# Fitting a nanobody to a bacterial response regulator

The surface this nanobody comes to cover is a set of helices and an adjoining loop, where hydrophobic side chains lie among charged and polar ones. It belongs to a bacterial response regulator receiver protein.

Target sequence: MARIMIIDDSLVARMSLKACIPKDAGHELTEGNDGSVAIELYQSFKPDVTFMDLTMPGVDGIVALEAIRRLDPSARVIILTADIQRRTIERVTELGACAVVKKPPAKEAVLAELDKVLADGTKP

Starting nanobody (VHH): EVQLVESGGGLVQPGRSLTLSCAASGFTSDDYIMGWYRQAPGKQRELVAAIFPEVTSYADSVKGRFTISRDNAKNSIYLQMNSLRPEDTALYYCAALDIYEPRRYWGQGTQVTVSS

In silico complex, binder last:
């Protein structure tokens, strides 16, 4: 059971990601639609893992990632992006993303990241 | 006692440039996402550009034309606006978002008018 935060400006994208998450595993989910909401929710919800879109109107995923990592250096942020260029992946990894998943996300990729969180059991 | 004071707005012709300034006081900019928002009449306020601390992001409508920057010595941010268009006409607000206690602070705004 994990506390999962989902940040994407697209309702369809958020619905697609939620469909990848087992409903009977007791996970707690919260959603946000931009990076400023993500920063606020990070502090109130205290997620174990954050799935965050890179391209959003308002505060985007790049700025939000930097802010979240400053708030919590152990934050587990998985970037969702259709832009899988090497430069983009390297940039978000340097900023502290723990993984990058291509949009639309495959269920297997989402479950693999959730399994890492559950197997690690770490609460820093 | 966070205060944000914008300046640099005005009337300009399409294709010209303008630089907005925002002087901040009452905090250090390292803990705040600083940014520029704009609001045209009858429209919702939209984020134009943000910076934190050196990481920048831009609205798609201004990418390649606008550049946000900051000067830590003056505790100020700037918006360099190039290739201005009539649709950039709006009241421009400086904003600061505290990442630790999520609260957004606003300046009074500076008007930019791009007349065709």
């Amino acid at each position: 059971m994990a506390r999962i935060m989902i940040i994407d400006d697209s309702l369809v994208a958020r619905m697609s990601l939620k469909a990848c998450i087992p409903k009977d595993a007791g996970h707690e989910l919260t959603e946000g639609n931009d990076g400023s909401v993500a920063i606020e929710l990070y502090q109130s919800f205290k997620p174990d893992v954050t799935f965050m879109d890179l391209t959003m109107p308002g505060v985007d995923g790049i700025v939000a990632l930097e802010a979240i990592r400053r708030l919590d250096p152990s934050a587990r942020v998985i970037i969702l992006t259709a832009d899988i260029q090497r430069r983009t992946i390297e940039r978000v990894t340097e900023l502290g993303a723990c993984a990058v998943v291509k949009k639309p996300p495959a269920k297997e990729a989402v479950l693999a990241e959730l399994d890492k969180v559950l197997a690690d059991g770490t609460k820093p | 006692e966070v205060q944000l004071v914008e300046s640099g707005g005005g009337l300009v012709q399409p294709g010209r440039s303008l630089t907005l300034s925002c002087a901040a006081s009452g905090f250090t900019s390292d803990d705040y996402i600083m940014g520029w928002y704009r609001q045209a009449p009858g429209k919702q306020r939209e984020l134009v550009a943000a910076i934190f601390p050196e990481v920048t992001s831009y609205a798609d409508s201004v990418k390649g034309r606008f550049t946000i920057s900051r000067d830590n010595a003056k505790n100020s941010i700037y918006l360099q606006m190039n290739s201005l268009r009539p649709e950039d006409t709006a009241l421009y607000y400086c904003a600061a978002l505290d990442i630790y206690e999520p609260r957004r602070y606003w300046g009074q705004g500076t008007q930019v008018t791009v007349s065709s």

Every structure and outcome here is computed, with no binding measurement behind it. Residues are numbered sequentially along each chain, without an antibody numbering scheme. A script chooses mutations in the binder's three recognition loops, CDR1, CDR2 and CDR3, and each trial is built on and compared with the best design so far. At first that is the starting nanobody, which cannot be placed reliably on the target.

## Trial 1: Ile33 to Tyr, Leu97 to Gln

What do an aromatic ring in CDR1 and an amide in CDR3 do?

Prediction: The variant ranks lower. Both mutations add polarity where there was only hydrocarbon, but neither design has a dependable pose, so contacts cannot explain the drop.

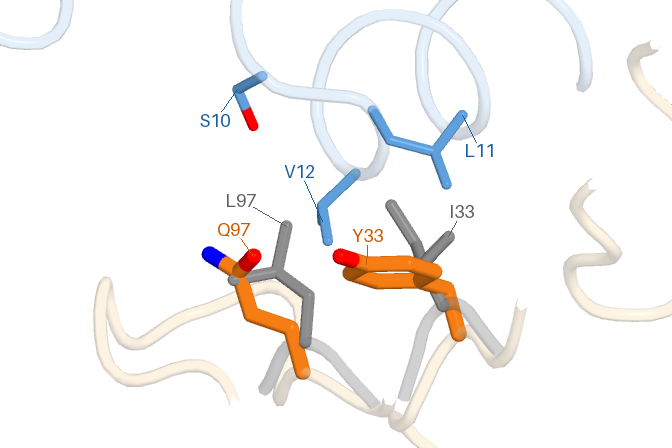
Ile33 to Tyr and Leu97 to Gln near target Ser10, Leu11 and Val12, with the old binder laid onto the new pose, old side chains gray, new ones orange and target residues blue. In every panel, a dashed line is a polar contact in that particular model; the discussion ignores those that don't recur across predictions.

## Trial 2: Ile33 to Asp, Pro102 to Met

How does an acid in CDR1 fare alongside a flexible methionine in CDR3?

Prediction: The pair is predicted to be harmful. The binder's placement remains uncertain, and the new charge cannot be judged apart from the loss of proline's rigidity.

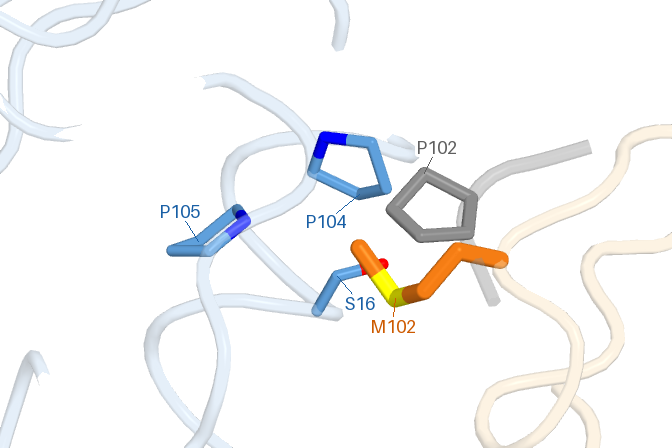
Pro102 to Met near target Ser16, Pro104 and Pro105, with the old binder laid onto the new pose.

## Trial 3: Ile33 to Val, Val55 to Arg

What if CDR1 loses a carbon while CDR2 gains a long, positive side chain?

Prediction: The modelled interaction gets weaker. No trustworthy pose emerges to show why.

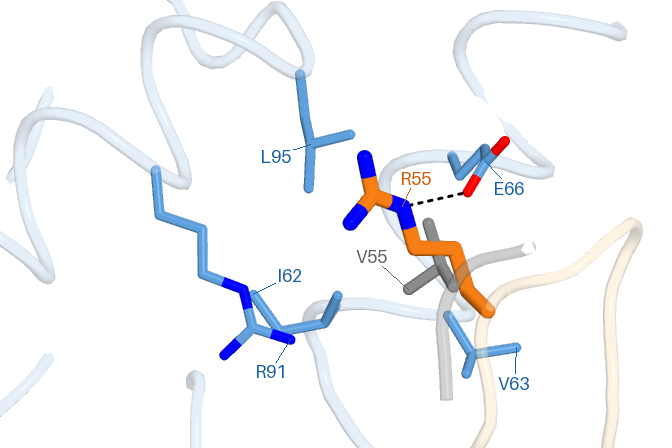
Val55 to Arg with target Ile62, Val63, Glu66, Arg91 and Leu95.

## Trial 4: Asp30 to Ser, Ile33 to Leu, Tyr100 to Arg

What comes of removing an acid and reshaping a hydrophobic residue in CDR1, while adding positive charge to CDR3?

Prediction: This combination is predicted to be deleterious. The binder still has no settled position, leaving each mutation's part unknown.

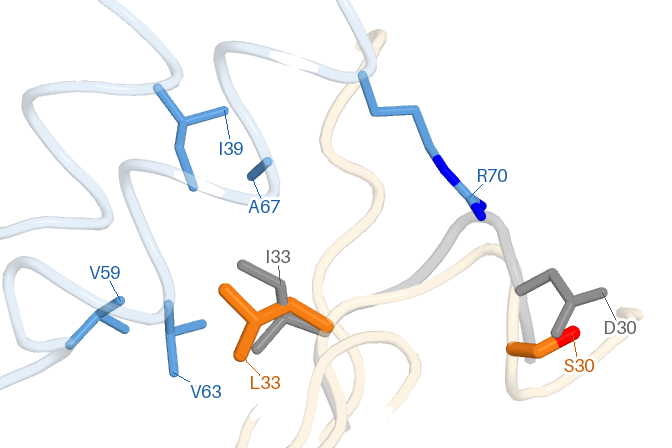
Ile33 to Leu and Asp30 to Ser with target Ile39, Val59, Val63, Ala67 and Arg70.

## Trial 5: Thr56 to Ser, Ser57 to Asp, Tyr100 to Val

How does a more acidic CDR2 combine with the removal of a ring from CDR3?

Prediction: The design ranks lower, again without a pose firm enough to interpret. The starting nanobody remains the best design so far.

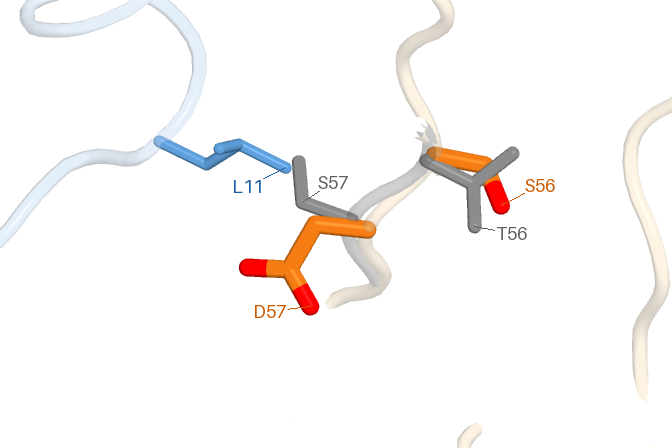
Ser57 to Asp and Thr56 to Ser near target Leu11, with the old binder laid onto the new pose.

## Trial 6: Ile33 to Leu, Ser57 to Asn

What happens when leucine in CDR1 is paired with an uncharged amide in CDR2?

Prediction: The modelled interaction gets far stronger, and a well-defined pose appears. Leu33 rests against the target's hydrophobic Val59 and Val63. Asn57 hydrogen-bonds to the backbone of target Gly58 and Asp60 and lies against Asp60 and Val63.

An amide can both donate and accept hydrogen bonds, which suits a loop with exposed backbone. Leu33 did not rescue trial 4, but it had different companions there, so the credit stays with the pair. Both mutations are carried forward.

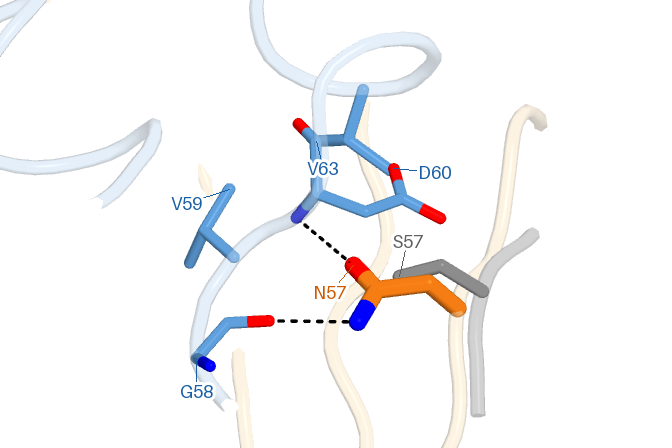
Ser57 to Asn with target Gly58, Val59, Asp60 and Val63.

## Trial 7: Asn57 to Tyr, Ile99 to Val

What follows from a larger side chain in CDR2 and a smaller one in CDR3?

Prediction: The change is predicted to be severely damaging, and the pose becomes unreliable. Asn57 had bonded to the target's loop backbone, while Ile99 had nestled against target Ile39, Arg70 and Leu71. Tyrosine may crowd the loop, valine may underfill its site, or both.

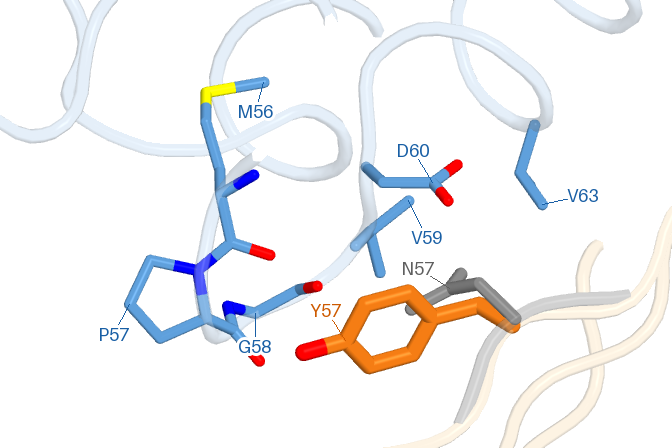
Asn57 to Tyr near target Gly58, Val59, Asp60 and Val63, with the variant laid onto the earlier pose.

## Trial 8: Asp30 to Ile, Val55 to Ser, Pro102 to Thr

What if CDR1 trades an acid for hydrocarbon while CDR2 and CDR3 gain hydroxyls?

Prediction: The set is predicted to be neutral. Val55 had leaned on target Ile62, Val63 and Glu66. Ser55 keeps the Val63 contact and hydrogen-bonds to Glu66, and Thr102 touches target Glu40 as proline did.

Possibly offsetting the new bonds, position 30 loses its backbone hydrogen bond to target Arg70. The binder's Glu54 also meets target Glu66, gaining a backbone bond but bringing negative charges together. These mutations are not kept.

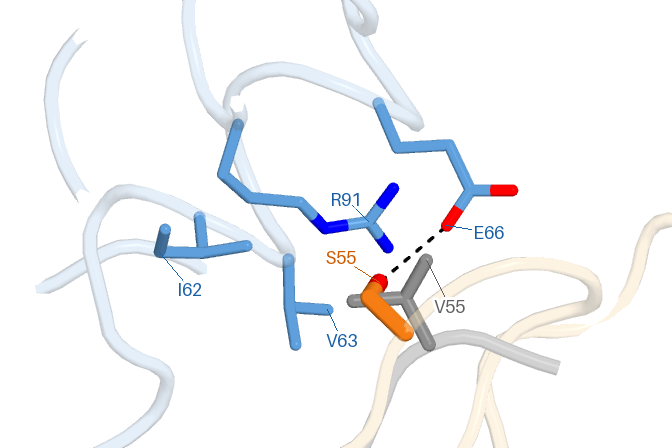
Val55 to Ser with target Ile62, Val63, Glu66 and Arg91.

## Trial 9: Glu54 to Arg, Val55 to Ser, Pro102 to Thr

How do the same hydroxyls fare beside a charge reversal in CDR2?

Prediction: This design ranks higher. Glu54 had no steady contact in the best design so far. Arg54 forms a salt bridge with target Glu94, lies along Glu66 and Leu95, and makes backbone hydrogen bonds to Glu66 and Arg91, despite the latter's like charge. Ser55 and Thr102 repeat their trial 8 contacts.

Arginine plausibly suits the acidic neighbors better than glutamate, although this variant also differs from trial 8 in retaining Asp30. All three mutations are carried forward.

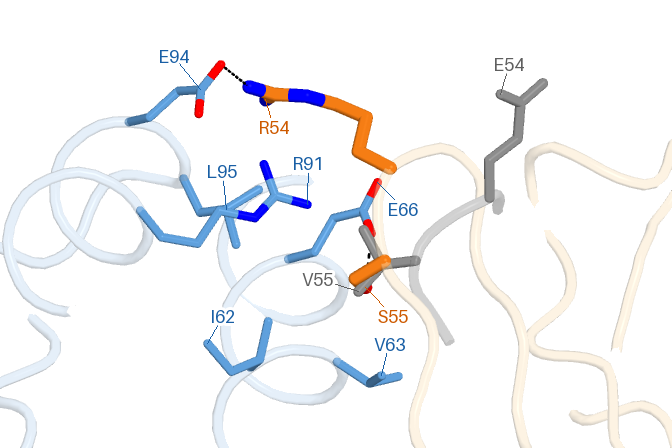
Val55 to Ser and Glu54 to Arg with target Val63, Glu66, Arg91, Glu94 and Leu95.

## Trial 10: Leu33 to Lys, Arg54 to Glu

What does a positive charge in CDR1 do when CDR2 regains its acid?

Prediction: The variant ranks far lower and can no longer be placed with confidence. Lysine puts a charge where leucine met target Val59 and Val63, and glutamate would face the target's acidic Glu66 and Glu94. Either mismatch could contribute.

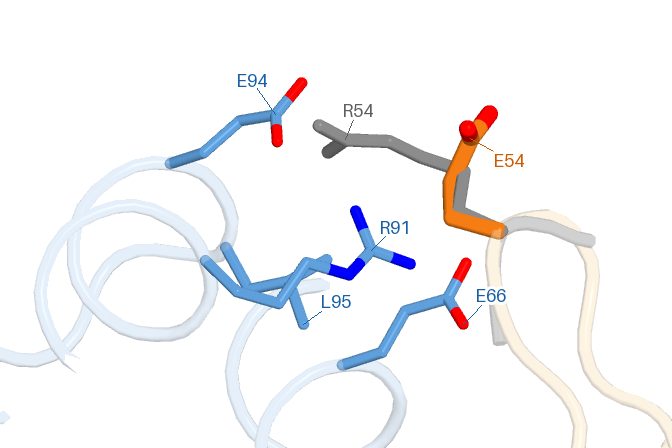
Arg54 to Glu near target Glu66, Arg91, Glu94 and Leu95, with the variant laid onto the earlier pose.

## Trial 11: Arg54 to Ser, Ile99 to Val, Thr102 to Leu

How do shorter side chains in CDR2 and CDR3 combine with a new CDR3 leucine?

Prediction: The modelled interaction gets much weaker. Ser54 hydrogen-bonds to target Glu66 and Arg91 but no longer reaches Glu94 or Leu95. Val99 keeps target Ile39 and Leu71, loses Arg70, and takes over a backbone bond to Gln43 from the binder's Tyr100. Leu102 touches target Gln43 as well as Glu40.

Lost reach is a reasonable explanation. Val99 also features in the steep drop of trial 7, though never alone.

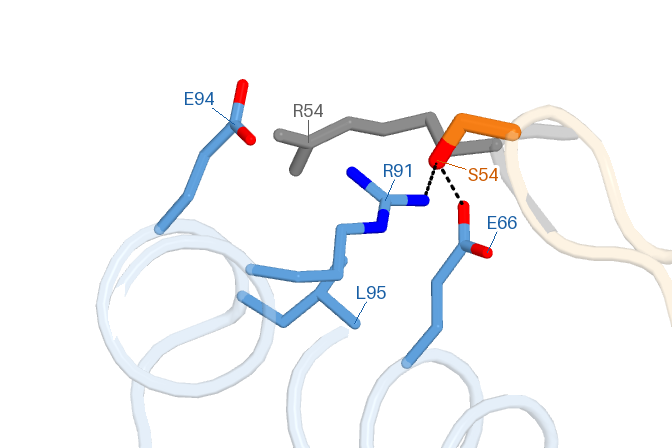
Arg54 to Ser with target Glu66, Arg91, Glu94 and Leu95.

## Trial 12: Arg54 to Lys, Tyr100 to Phe

Do conservative swaps in CDR2 and CDR3 shift the result?

Prediction: They are predicted to be tolerated, with little change, and are not adopted. Lys54 preserves the backbone bonds and the contacts with target Glu66 and Leu95, but lacks the Glu94 salt bridge. A long, positive side chain may therefore matter more than that particular pairing. Phe100, like tyrosine, touches target Leu71 and makes a backbone bond to Gln43, so the hydroxyl looks dispensable.

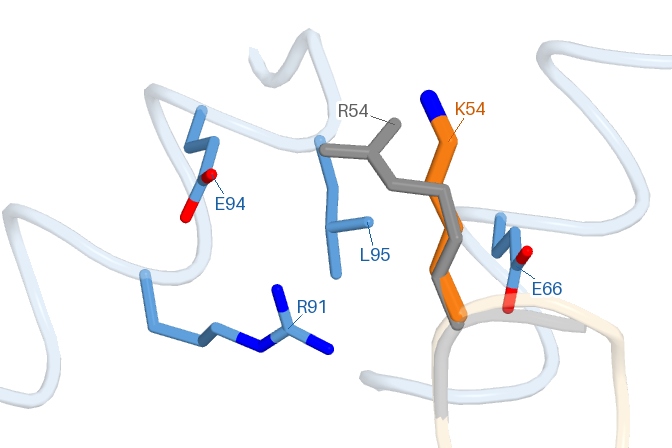
Arg54 to Lys with target Glu66, Arg91, Glu94 and Leu95.

## Trial 13: Leu33 to Ile, Ser55 to Glu

What if CDR1 returns to isoleucine and CDR2 takes on an acid?

Prediction: The pair is predicted to be strongly deleterious. Ile33 retains target Val63 but loses Val59, suggesting that the position of the branch matters. Glu55 gives up serine's side-chain bond to target Glu66, while gaining contact with Ile62 and Leu95 and a salt bridge to Arg91. The binder's Arg54 loses its backbone bond to that arginine.

Pressing an acid against target Glu66 and hydrophobic neighbors may cost more than the salt bridge returns.

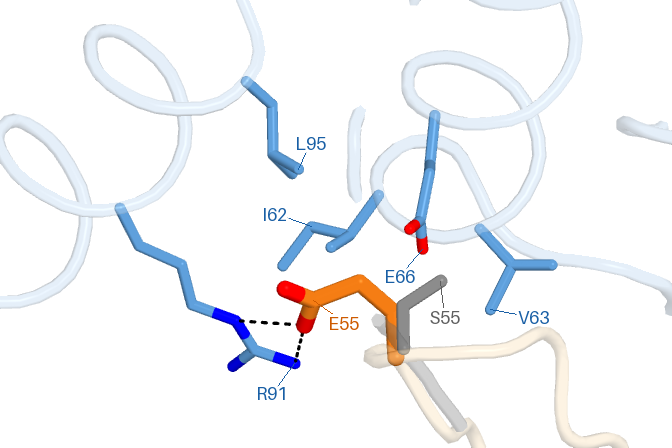
Ser55 to Glu with target Ile62, Val63, Glu66, Arg91 and Leu95.

## Trial 14: Pro53 to Gly, Ser55 to Ala

How does CDR2 respond to a freer backbone and the removal of a hydroxyl?

Prediction: The variant ranks lower. Position 53 only grazes the target before and after. Ala55 sits against target Ile62, Val63 and Glu66 and keeps the backbone bond to Glu66, but cannot make serine's side-chain bond. Arg54 exchanges its close fit against target Glu66 and Leu95 for a Glu66 salt bridge. The missing hydroxyl or a looser loop could be responsible.

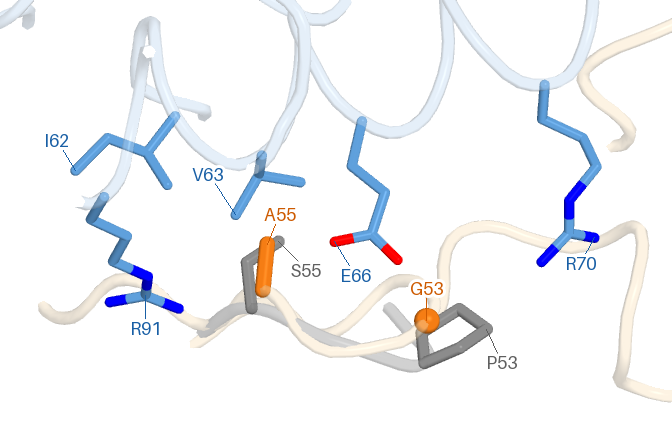
Ser55 to Ala and Pro53 to Gly with target Ile62, Val63, Glu66 and Arg70.

## Trial 15: Ser55 to Ala, Asn57 to Ser

What happens when that alanine accompanies the original serine at CDR2 position 57?

Prediction: Together they are predicted to be very harmful. Ala55 behaves as before. Ser57 still touches target Asp60 but loses the backbone bonds to Gly58 and Asp60 and the contacts with Val59 and Val63. The binder's Arg104 also loses its hydrogen bond to target Ser36. The steeper fall than in trial 14 suggests serine is too short to do asparagine's job.

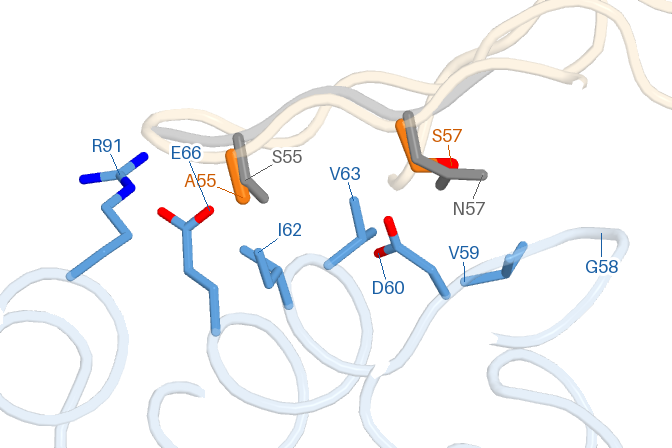
Ser55 to Ala and Asn57 to Ser with target Gly58, Asp60, Val63 and Glu66.

## Trial 16: Asp31 to Ser, Leu33 to Phe, Ser55 to Asn

What comes of enlarging residues in CDR1 and CDR2 while removing a CDR1 acid?

Prediction: The design ranks far lower, with no credible pose. Asp31 had only brushed target Arg70, whereas Leu33 and Ser55 both sat against target Val63. Crowding around that valine is possible, but there are no new contacts to confirm it.

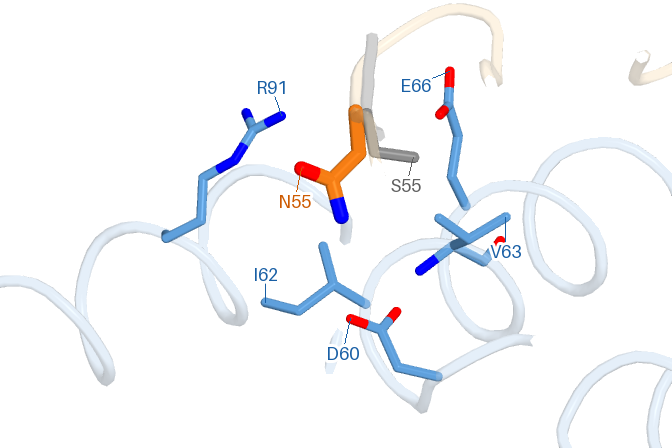
Ser55 to Asn near target Ile62, Val63 and Glu66, with the variant laid onto the earlier pose.

## Trial 17: Pro53 to Gly, Asn57 to His

How does a polar ring fare in a more flexible CDR2?

Prediction: The modelled interaction weakens sharply. His57 keeps the bond to the target's Gly58 backbone, but bonds to the side chain of Asp60 in place of its backbone and loses Val59 and Val63. Gly53 stays marginal, while Arg54 loosens from target Glu66 and Leu95. Hydrogen-bonding ability at position 57 seems insufficient without asparagine's shape.

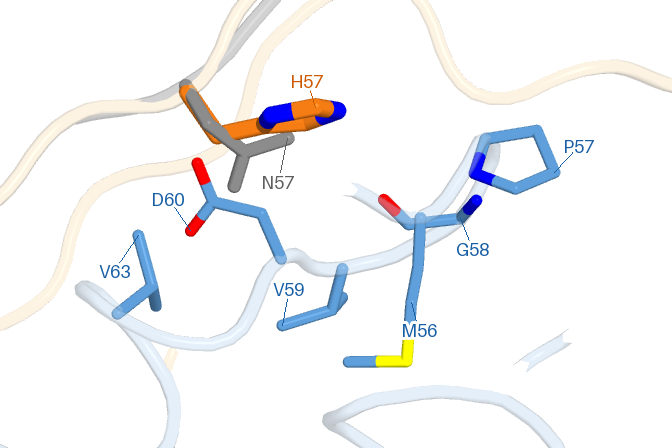
Asn57 to His with target Gly58, Val59, Asp60 and Val63.

## Trial 18: Tyr32 to Phe, Pro53 to Gly

What does the same glycine do when a CDR1 ring sheds its hydroxyl?

Prediction: The pair is predicted to be harmless, ranking about level, and is not kept. Neither ring at position 32 steadily contacts the target, and Gly53, like proline, just skims target Glu66. Arg54 loosens again, while Ser55 picks up target Ile62. This suggests that Ala55 and His57, more than glycine, account for trials 14 and 17.

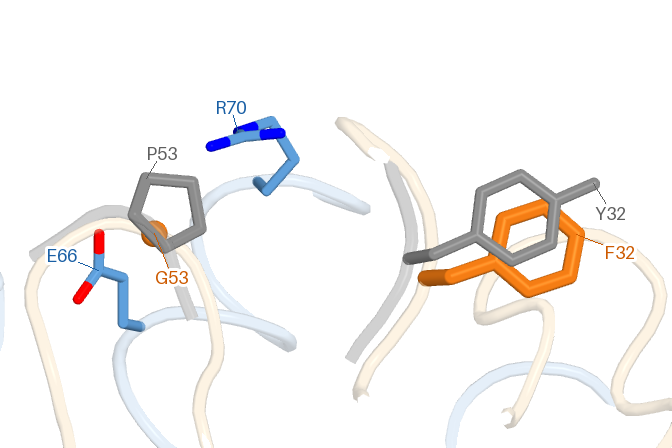
Pro53 to Gly and Tyr32 to Phe with target Glu66 and Arg70.

## Trial 19: Tyr32 to Phe, Tyr100 to Arg

What if that phenylalanine is paired with arginine in CDR3?

Prediction: The combination is predicted to be beneficial. Phe32 still has no steady target contact. Arg100 preserves tyrosine's contact with target Leu71 and its backbone bond to Gln43, and adds a hydrogen bond to the backbone of target Arg70, despite their like charges.

That bond is a plausible source of the gain, though arginine is never tested alone and did not rescue trial 4's different background. Both mutations are kept.

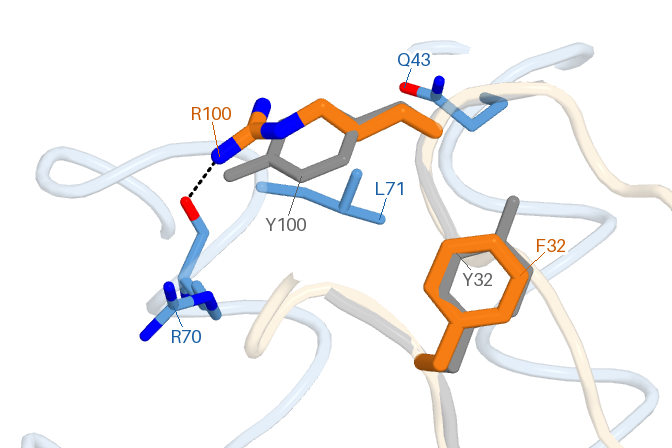
Tyr100 to Arg and Tyr32 to Phe with target Gln43, Arg70 and Leu71.

## The final design

The best design overall comes from trial 19. It carries Tyr32 to Phe, Ile33 to Leu, Glu54 to Arg, Val55 to Ser, Ser57 to Asn, Tyr100 to Arg and Pro102 to Thr. It ranks far above the start and has a confidently predicted interface.

Final sequence: EVQLVESGGGLVQPGRSLTLSCAASGFTSDDFLMGWYRQAPGKQRELVAAIFPRSTNYADSVKGRFTISRDNAKNSIYLQMNSLRPEDTALYYCAALDIRETRRYWGQGTQVTVSS

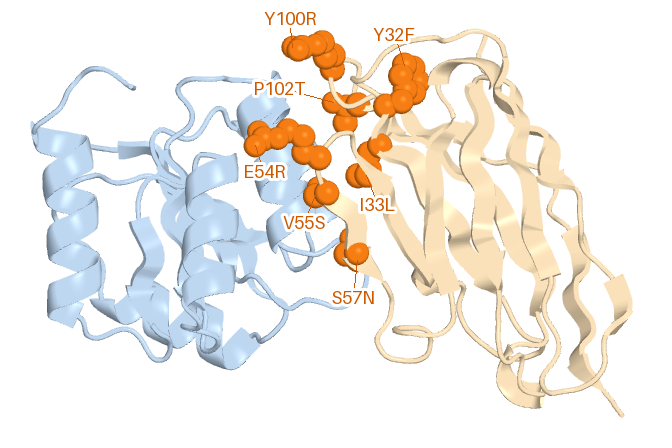
The final complex, with the target pale blue, the binder pale orange and side chains that differ from the start as orange spheres.

## What this target wants from a binder

Around the target's Gly58 to Asp60 loop and Val63, the predictions favor leucine at binder position 33 to cover the valines and asparagine at 57 to bond with the backbone. Near target Glu66, Glu94 and Leu95, they favor a long, positive residue at 54, arginine or lysine, beside a compact one at 55. Serine serves there, though it shows no clear advantage over valine.

In CDR3, the favored design sets Ile99 against target Ile39, Ala67, Arg70 and Leu71, with Arg100 reaching the backbone of target Arg70. Unchanged residues complete the interface: Asp30 and Asp31 engage target Arg70, Phe52 covers target Glu66, Ala67 and Arg70, and framework Leu47 meets the target's loop. Binder positions 32 and 53 appear more forgiving.

The choices to avoid, all inferred from combined mutations, are charge, aromatic bulk or isoleucine at 33, an acid or short side chain at 54, glutamate, asparagine or alanine at 55, replacement of Asn57, and shortening of Ile99.